# Fitting a nanobody to the helices and strand edge of an ABM domain

The site on this ABM domain-containing protein posed a mixed chemical problem. A binder had to cover exposed hydrophobic side chains on a helical surface, satisfy the backbone of a neighbouring strand, and accommodate the acidic residues around both. All structures and binding effects described here were predicted by computation, and none is an experimental finding.

Target sequence: MTINVVATIPLDPARAAEAGPALAELAAASAEDEGCLRYDVYPSASVPGTYVTIEEWRAQEDLDAHMSQPHVAKAFEVAGPLLAGEVVIHVLGAL

Starting nanobody: DVQLVESGGGLVQPGGSLRLSCAASGFTDEIPIMGWFRQAPGKEREFIGAIIVKGGIPFYAVSEKGRFTISRDNSKNTLYLQMNSLRPEDTAVYYCAALVLSKEEETIKLYWGQGTLVTVSS

Modelled complex:
Amino acid sequence: MTINVVATIPLDPARAAEAGPALAELAAASAEDEGCLRYDVYPSASVPGTYVTIEEWRAQEDLDAHMSQPHVAKAFEVAGPLLAGEVVIHVLGAL
Amino acid sequence: DVQLVESGGGLVQPGGSLRLSCAASGFTDEIPIMGWFRQAPGKEREFIGAIIVKGGIPFYAVSEKGRFTISRDNSKNTLYLQMNSLRPEDTAVYYCAALVLSKEEETIKLYWGQGTLVTVSS
Repeated sequence: MTINVVATIPLDPARAAEAGPALAELAAASAEDEGCLRYDVYPSASVPGTYVTIEEWRAQEDLDAHMSQPHVAKAFEVAGPLLAGEVVIHVLGAL
Repeated sequence: DVQLVESGGGLVQPGGSLRLSCAASGFTDEIPIMGWFRQAPGKEREFIGAIIVKGGIPFYAVSEKGRFTISRDNSKNTLYLQMNSLRPEDTAVYYCAALVLSKEEETIKLYWGQGTLVTVSS
């Protein structure tokens, strides 16, 4: 059974657009990670400055390894200084 | 309880060298990435480089010209920035940062040190 994930990335609303290209690159590169079945990033239409990921992973160990990838470090370069709060990672269960 | 503490800043002449340290203490959660930033007066915070802690792999800003080297001592949980051939334009407050992953809380939080001042002047 695959693992579905939604993460919220709260950035400073005044500067969040600056991170858009870097987060798009994160999504494209993450989609090629071992065990990644889906990785999309969207700006929230409801909460200014927040980006949301929609992810699917083959197994928990693939998700765990993702945090050590170079493209995550590259996203940290741009988005890290703009964080307005904690990134929340929802690992989704089944109904 | 968690802290990042930078040290090693000071006054140095152009062409000189400095080694900055960042000691991480009190962290019980995983730290996949640590990095260095700087902020010159009146400018935005600028990325210098980071290290992927697993494997010890550094990566640098595209604009970095090879004068700076990032390394980490795993046994002391300390990040280093070796700066060579310093120029007046390198004058800035230098900040250590860490991305901290808590699987139990399902969060990623960015921690910043208080910074260490580097002044490059004749």

In the starting model, binder Ile33, Phe37, Ala50, Leu99 and Leu110 surrounded target Phe76, while CDR3 paired with the strand carrying target Val87 and Ile89. Each trial made substitutions in the incumbent, the best design up to that point, and was judged against it.

## Trial 1: I52M+T107K+K109N

With I52M+T107K+K109N, the binder's predicted hold on the target loosened sharply. Ile52 in CDR2 had rested on target Ser68 and Pro70, and Thr107 and Lys109 in CDR3 on target Glu86. The variant could not be placed reliably, and no single substitution could be blamed.

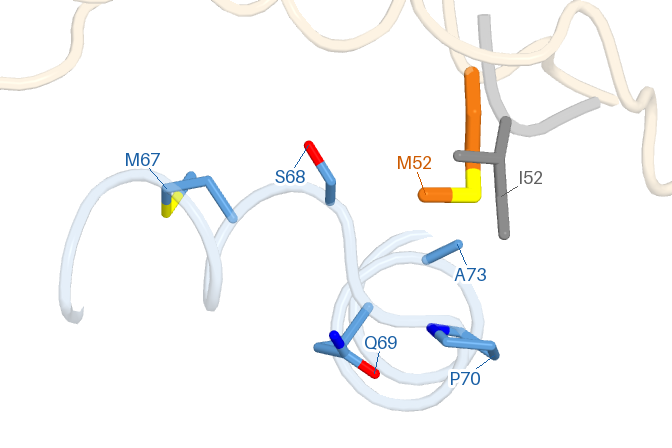
I52M near target Ser68 and Pro70, with the old side chain gray, the new one orange and target residues blue. The close-ups each come from a single predicted structure, whose polar contacts are dashed; the text counts only contacts that most of the models share.

## Trial 2: E106K

In the E106K variant, predicted recognition of the target was poorer than in the incumbent. This CDR3 position kept its backbone hydrogen bond to target Ile89, but binder Trp112 lost contact with target Pro81. A positive charge may have been unwelcome beside this hydrophobic stretch of strand.

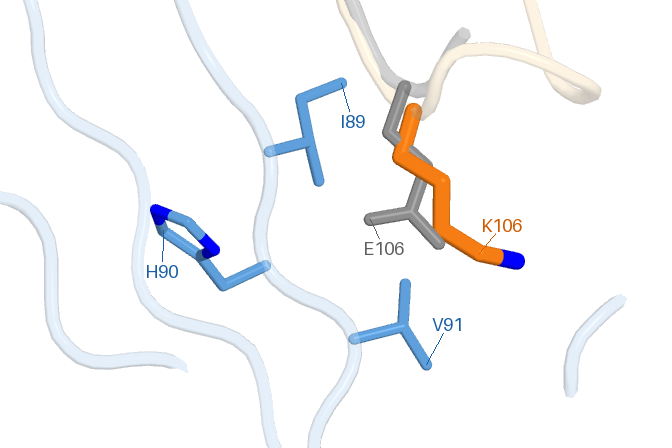
E106K beside target Ile89, His90 and Val91.

## Trial 3: E106D+T107D+I108F

The E106D+T107D+I108F variant was predicted to bind far worse. All three positions lay along the target strand, where binder residues 106 and 108 had supplied backbone hydrogen bonds, and no dependable complex remained. Added acid near target Glu86 or added bulk at binder position 108 could have disrupted the pairing.

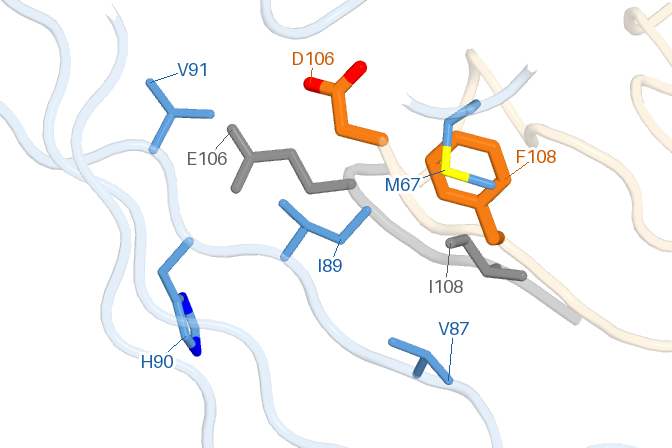
I108F and E106D laid onto the incumbent's pose, near target Met67, Val87 and Ile89.

## Trial 4: I33V

With I33V, the modelled hold weakened greatly. Ile33 in CDR1 had spanned target Val72, Ala73 and Phe76, whereas the valine variant found no convincing placement. Valine keeps the branching but is one carbon smaller, which suggested a need for a close fit against this helix.

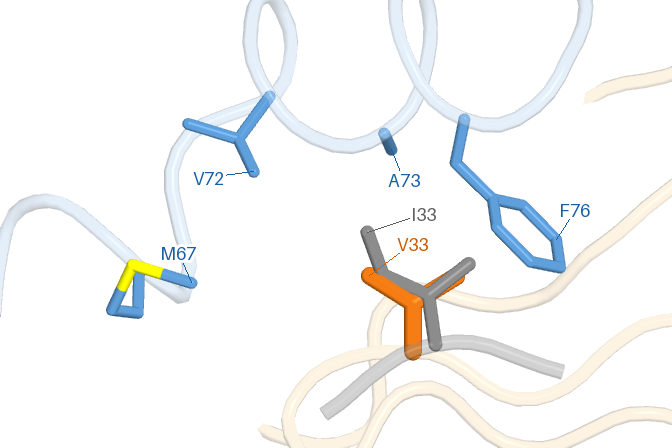
I33V facing target Val72, Ala73 and Phe76.

## Trial 5: I108V

In the I108V variant, computed recognition was much poorer. Binder Ile108 had contacted target Met67, Val87 and Ile89 while hydrogen bonding to the Val87 backbone. Shortening it left the binding mode uncertain, perhaps because valine could not fill the space between helix and strand.

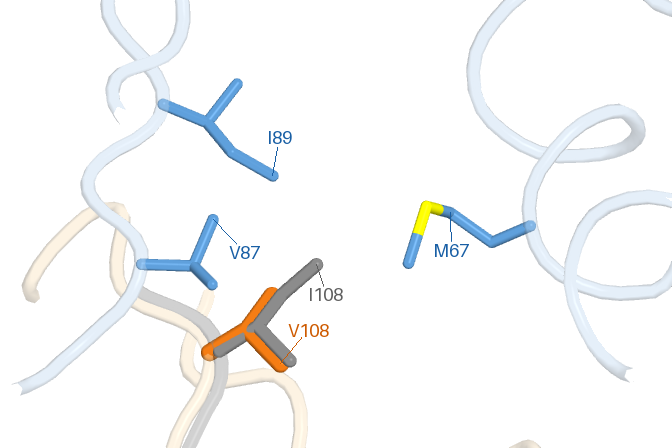
I108V among target Met67, Val87 and Ile89.

## Trial 6: I108F

The I108F variant was expected to bind far worse. The contacts with target Met67, Val87 and Ile89 gave way to no trustworthy arrangement. Since both a smaller and a larger hydrophobe had fared badly, shape seemed to matter here as well as hydrophobicity.

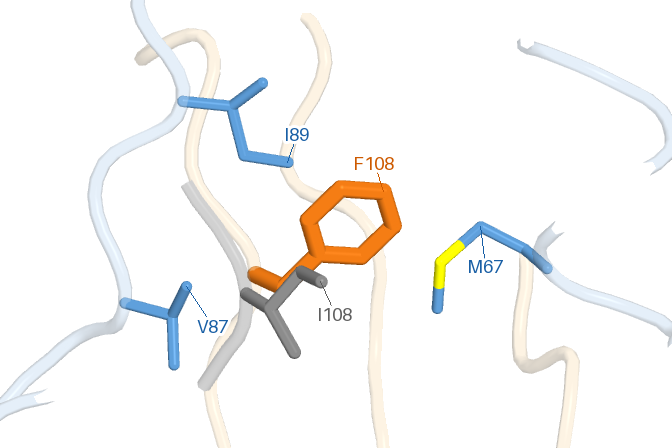
I108F superimposed on the incumbent's pose, with target Met67, Val87 and Ile89.

## Trial 7: A97V

With A97V, the predicted grip slackened severely. Ala97, at the base of CDR3, had only grazed target Phe76, and the variant had no well-defined docking. The extra methyl groups may have crowded the ring or the binder residues around it.

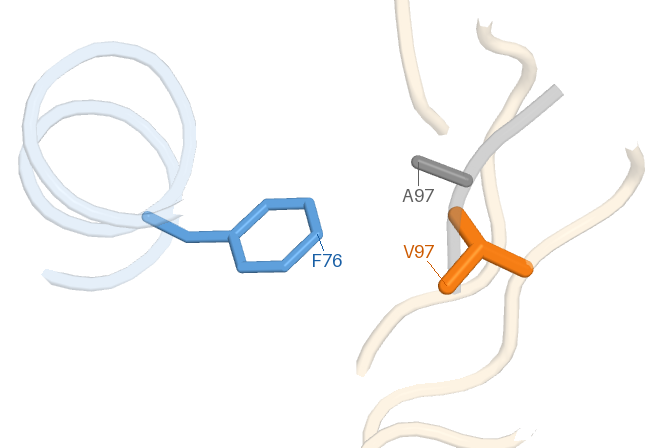
A97V next to target Phe76.

## Trial 8: E106M

In the E106M variant, predicted recognition improved over the incumbent. Methionine preserved the backbone hydrogen bond to target Ile89 and added packing against that residue, plausibly because a flexible nonpolar chain suited it better than either charge. Binder Thr107 also gained contact with target Val88, although binder Glu105 came near the similarly charged target Glu86. E106M was carried forward.

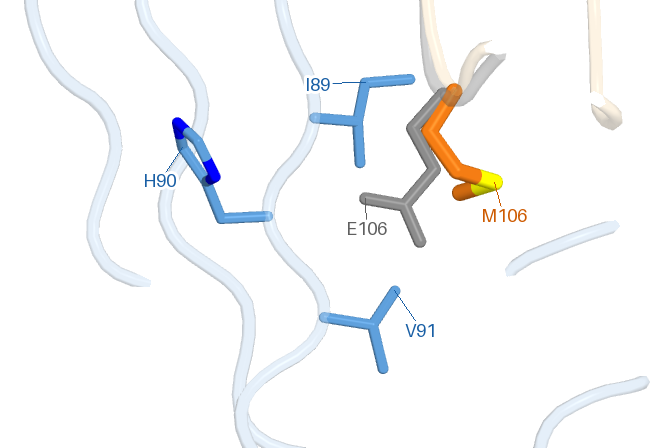
E106M alongside target Ile89, His90 and Val91.

## Trial 9: K103R

The K103R variant was predicted to bind about as well as the incumbent. Lys103 in CDR3 already formed a salt bridge with target Asp64, and arginine kept it while adding some packing. Either cation apparently served, and lysine stayed.

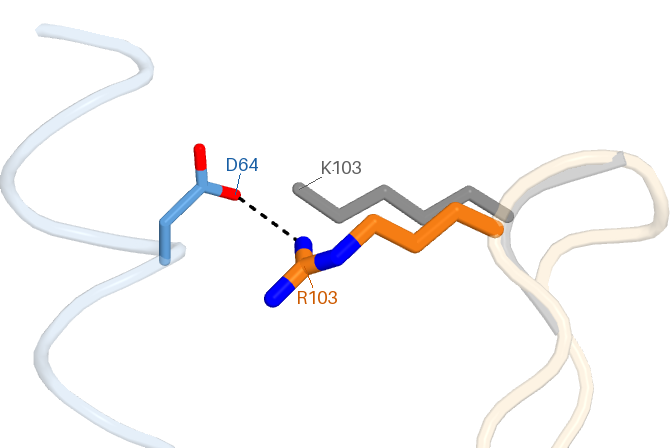
K103R opposite target Asp64.

## Trial 10: K54F

With K54F, the computed hold was essentially unchanged. In the incumbent, this CDR2 lysine merely brushed target Ser68, and phenylalanine did the same. The ring presumably found little surface to bury, and it was not kept.

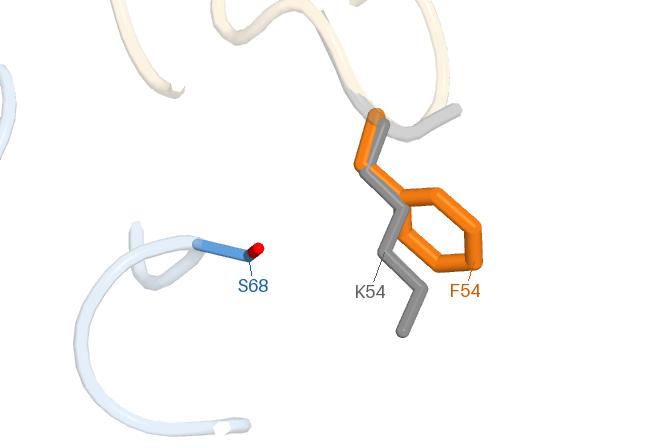
K54F near target Ser68.

## Trial 11: G35S+F59Y+L110F

In the G35S+F59Y+L110F variant, modelled recognition roughly equalled that of the incumbent, which stayed. Binder Phe110 covered target Phe76, Gly80 and Leu83 as leucine had, while binder Tyr59 kept target Lys74 but lost Ala73. Ser35 lacked the glycine's glancing contact with target Phe76.

Binder Ile33 and Phe37 also came off that ring, and binder Pro32 off target Met67. Binder Lys109 gained a salt bridge to target Glu86, while binder Glu44 approached another acid, target Glu18. Gains and losses may have cancelled.

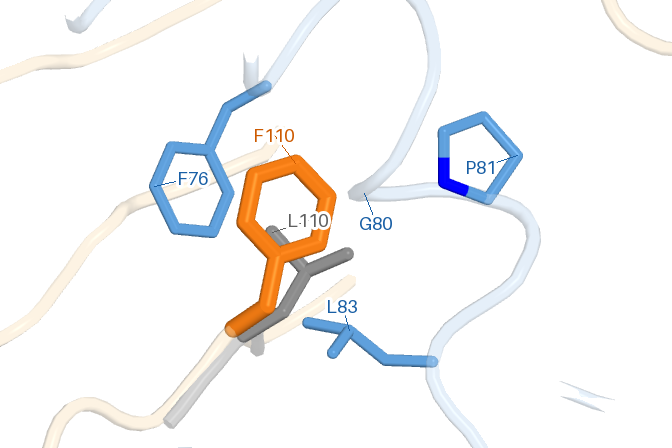
L110F against target Phe76, Gly80, Pro81 and Leu83.

## Trial 12: P32Y+I33Y+T107W

The P32Y+I33Y+T107W variant was predicted to bind much worse. Binder Pro32 had met target Met67, Ile33 the helix around target Phe76, and Thr107 target Glu86 and Val88. No credible complex emerged. The aromatic rings may have been too bulky, though their effects could not be separated.

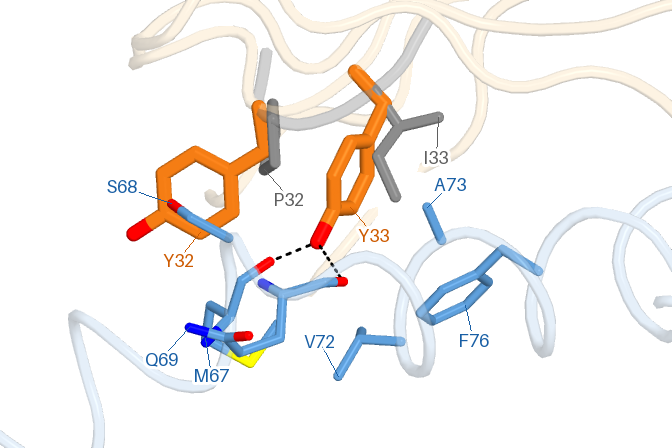
I33Y and P32Y near target Met67, Val72, Ala73 and Phe76.

## Trial 13: L99D

With L99D, the predicted hold loosened drastically. Leu99 in CDR3 had lain against target Phe76, and the variant could not be positioned with any certainty. Burying a carboxylate against a phenyl ring would probably cost hydration without supplying a compensating partner.

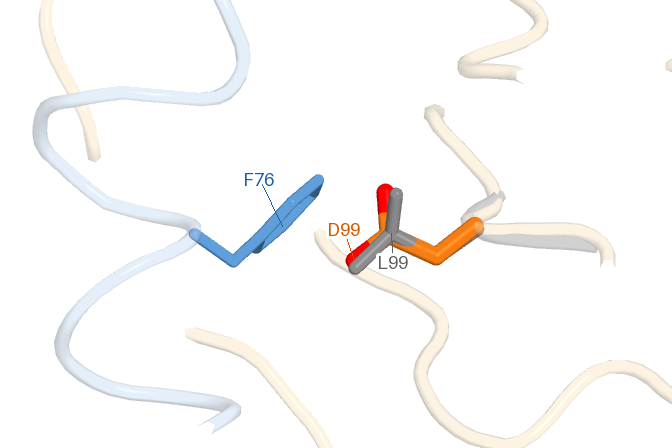
L99D laid onto the incumbent's pose beside target Phe76.

## Trial 14: I33L+K54T+L99I

In the I33L+K54T+L99I variant, computed recognition fell far below the incumbent's. No reliable geometry remained to inspect. Binder Lys54 had been peripheral, whereas Ile33 and Leu99 had both touched target Phe76, so altered branching around that ring was a likely but unproven cause.

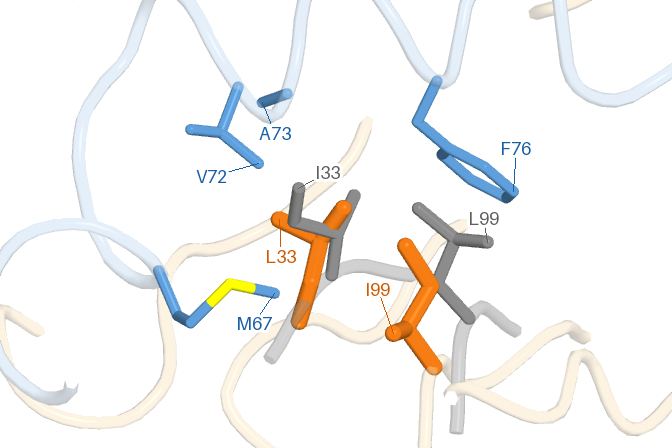
I33L and L99I with target Val72, Ala73 and Phe76.

## Trial 15: L101Y

The L101Y variant was predicted to bind far better. Leu101 in CDR3 had scarcely reached target Met67 and Ile89. Tyrosine packed against both and against target Asp64, to which it also made a hydrogen bond. Its ring seemed to fill underused space while presenting a polar tip to the acid.

Binder Pro32 gained contact with target Ser68, and binder Thr107 eased away from target Glu86 and Val88. L101Y joined E106M in the incumbent.

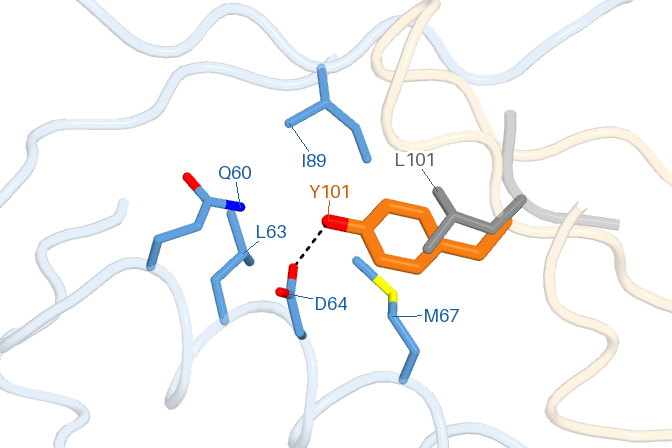
L101Y among target Asp64, Met67 and Ile89.

## Trial 16: I33Y

With I33Y, the modelled hold became much weaker. Tyrosine kept target Ala73 but lost Val72 and Phe76, suggesting that the ring could not sit where isoleucine had. Binder Pro32 and Ile52 also lost target Ser68. New packing of binder Glu44 on target Arg15, and separation of binder Glu105 from target Glu86, did not compensate.

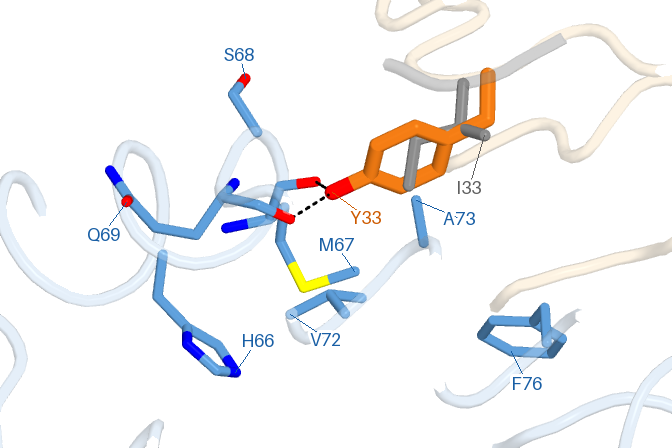
I33Y beside target Val72, Ala73 and Phe76.

## Trial 17: P32L+T107W+I108L

In the P32L+T107W+I108L variant, predicted recognition was poorer. Binder Leu32 retained target Met67 but not Ser68, Trp107 only skimmed the strand, and Leu108 reproduced the isoleucine's contacts. Binder Ile33 lost target Val72, although binder Ile52 gained target Ala73 and binder Glu105 moved clear of target Glu86. Looser CDR1 packing may have contributed, but the contacts singled out no substitution.

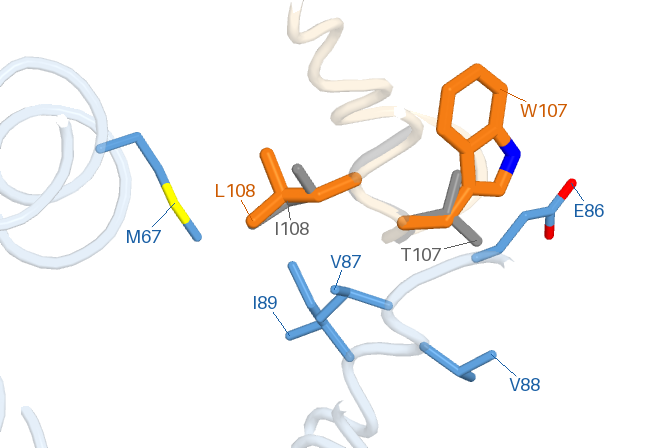
I108L and T107W near target Met67 and Glu86 through Ile89.

## Trial 18: M34E+T107V+K109R

The M34E+T107V+K109R variant was expected to bind better. Binder Val107 settled against target Glu86 and Val88, which threonine had been touching only lightly, and binder Arg109 added a salt bridge to the existing contact with Glu86. Position 34 in CDR1 made no consistent target contact before or after. Valine's preference for strands and the new charge pair were plausible contributors, but neither was isolated. All three substitutions were carried forward.

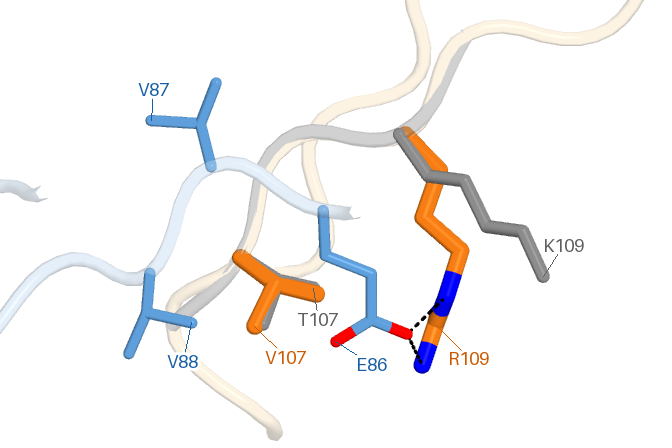
T107V and K109R along target Glu86, Val87 and Val88.

## Trial 19: F59W+I108P+R109Y

With F59W+I108P+R109Y, the predicted hold loosened greatly. Binder Phe59 had covered target Ala73 and Lys74, and residues 108 and 109 had engaged target Val87 and Glu86, but the variant's placement was unresolved. Proline lacks the amide hydrogen used in strand pairing, tyrosine cannot form a salt bridge, and tryptophan adds bulk, so any of them might have contributed.

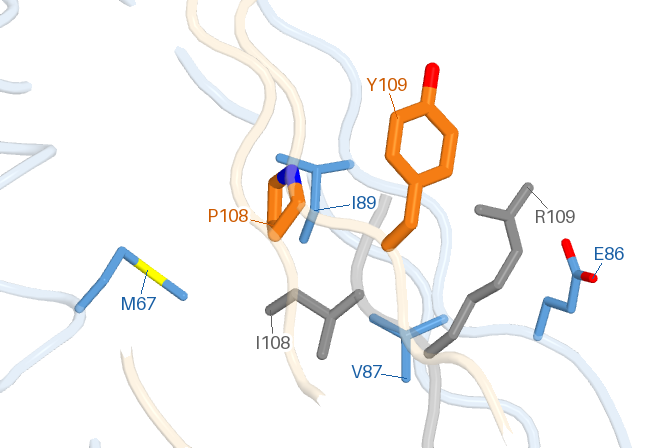
I108P and R109Y near target Met67, Glu86, Val87 and Ile89.

## The final design and what the target favors

The best design was that of trial 18, carrying M34E+L101Y+E106M+T107V+K109R. It was predicted to bind far better than the starting nanobody, with a confidently modelled interface.

Final sequence: DVQLVESGGGLVQPGGSLRLSCAASGFTDEIPIEGWFRQAPGKEREFIGAIIVKGGIPFYAVSEKGRFTISRDNSKNTLYLQMNSLRPEDTAVYYCAALVYSKEEMVIRLYWGQGTLVTVSS

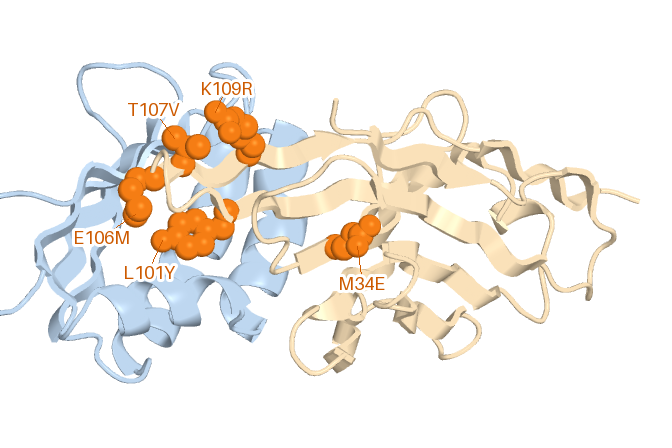
The final complex, with the target pale blue, the binder pale orange and side chains that differ from the start as orange spheres.

The predictions favored a close hydrophobic enclosure for target Phe76, including binder Ile33, Leu99 and a small Ala97, supported by Phe37, Phe47, Ala50 and Leu110. Along the target strand, they favored backbone pairing through binder positions 106 and 108, with methionine at the first and isoleucine at the second. The largest predicted gain came from tyrosine at binder position 101, which reached target Met67 and Ile89 while hydrogen bonding to Asp64.

At the acidic margins, the models accepted lysine or arginine at binder position 103 and favored Val107 and Arg109 near target Glu86, as part of a set with binder Glu34. They argued against resizing binder Ile33 or Ile108, enlarging Ala97, or placing an acid at position 99 or a lysine at 106. Overall, they favored preserving the closely fitted core and adding complementary contacts at its edge.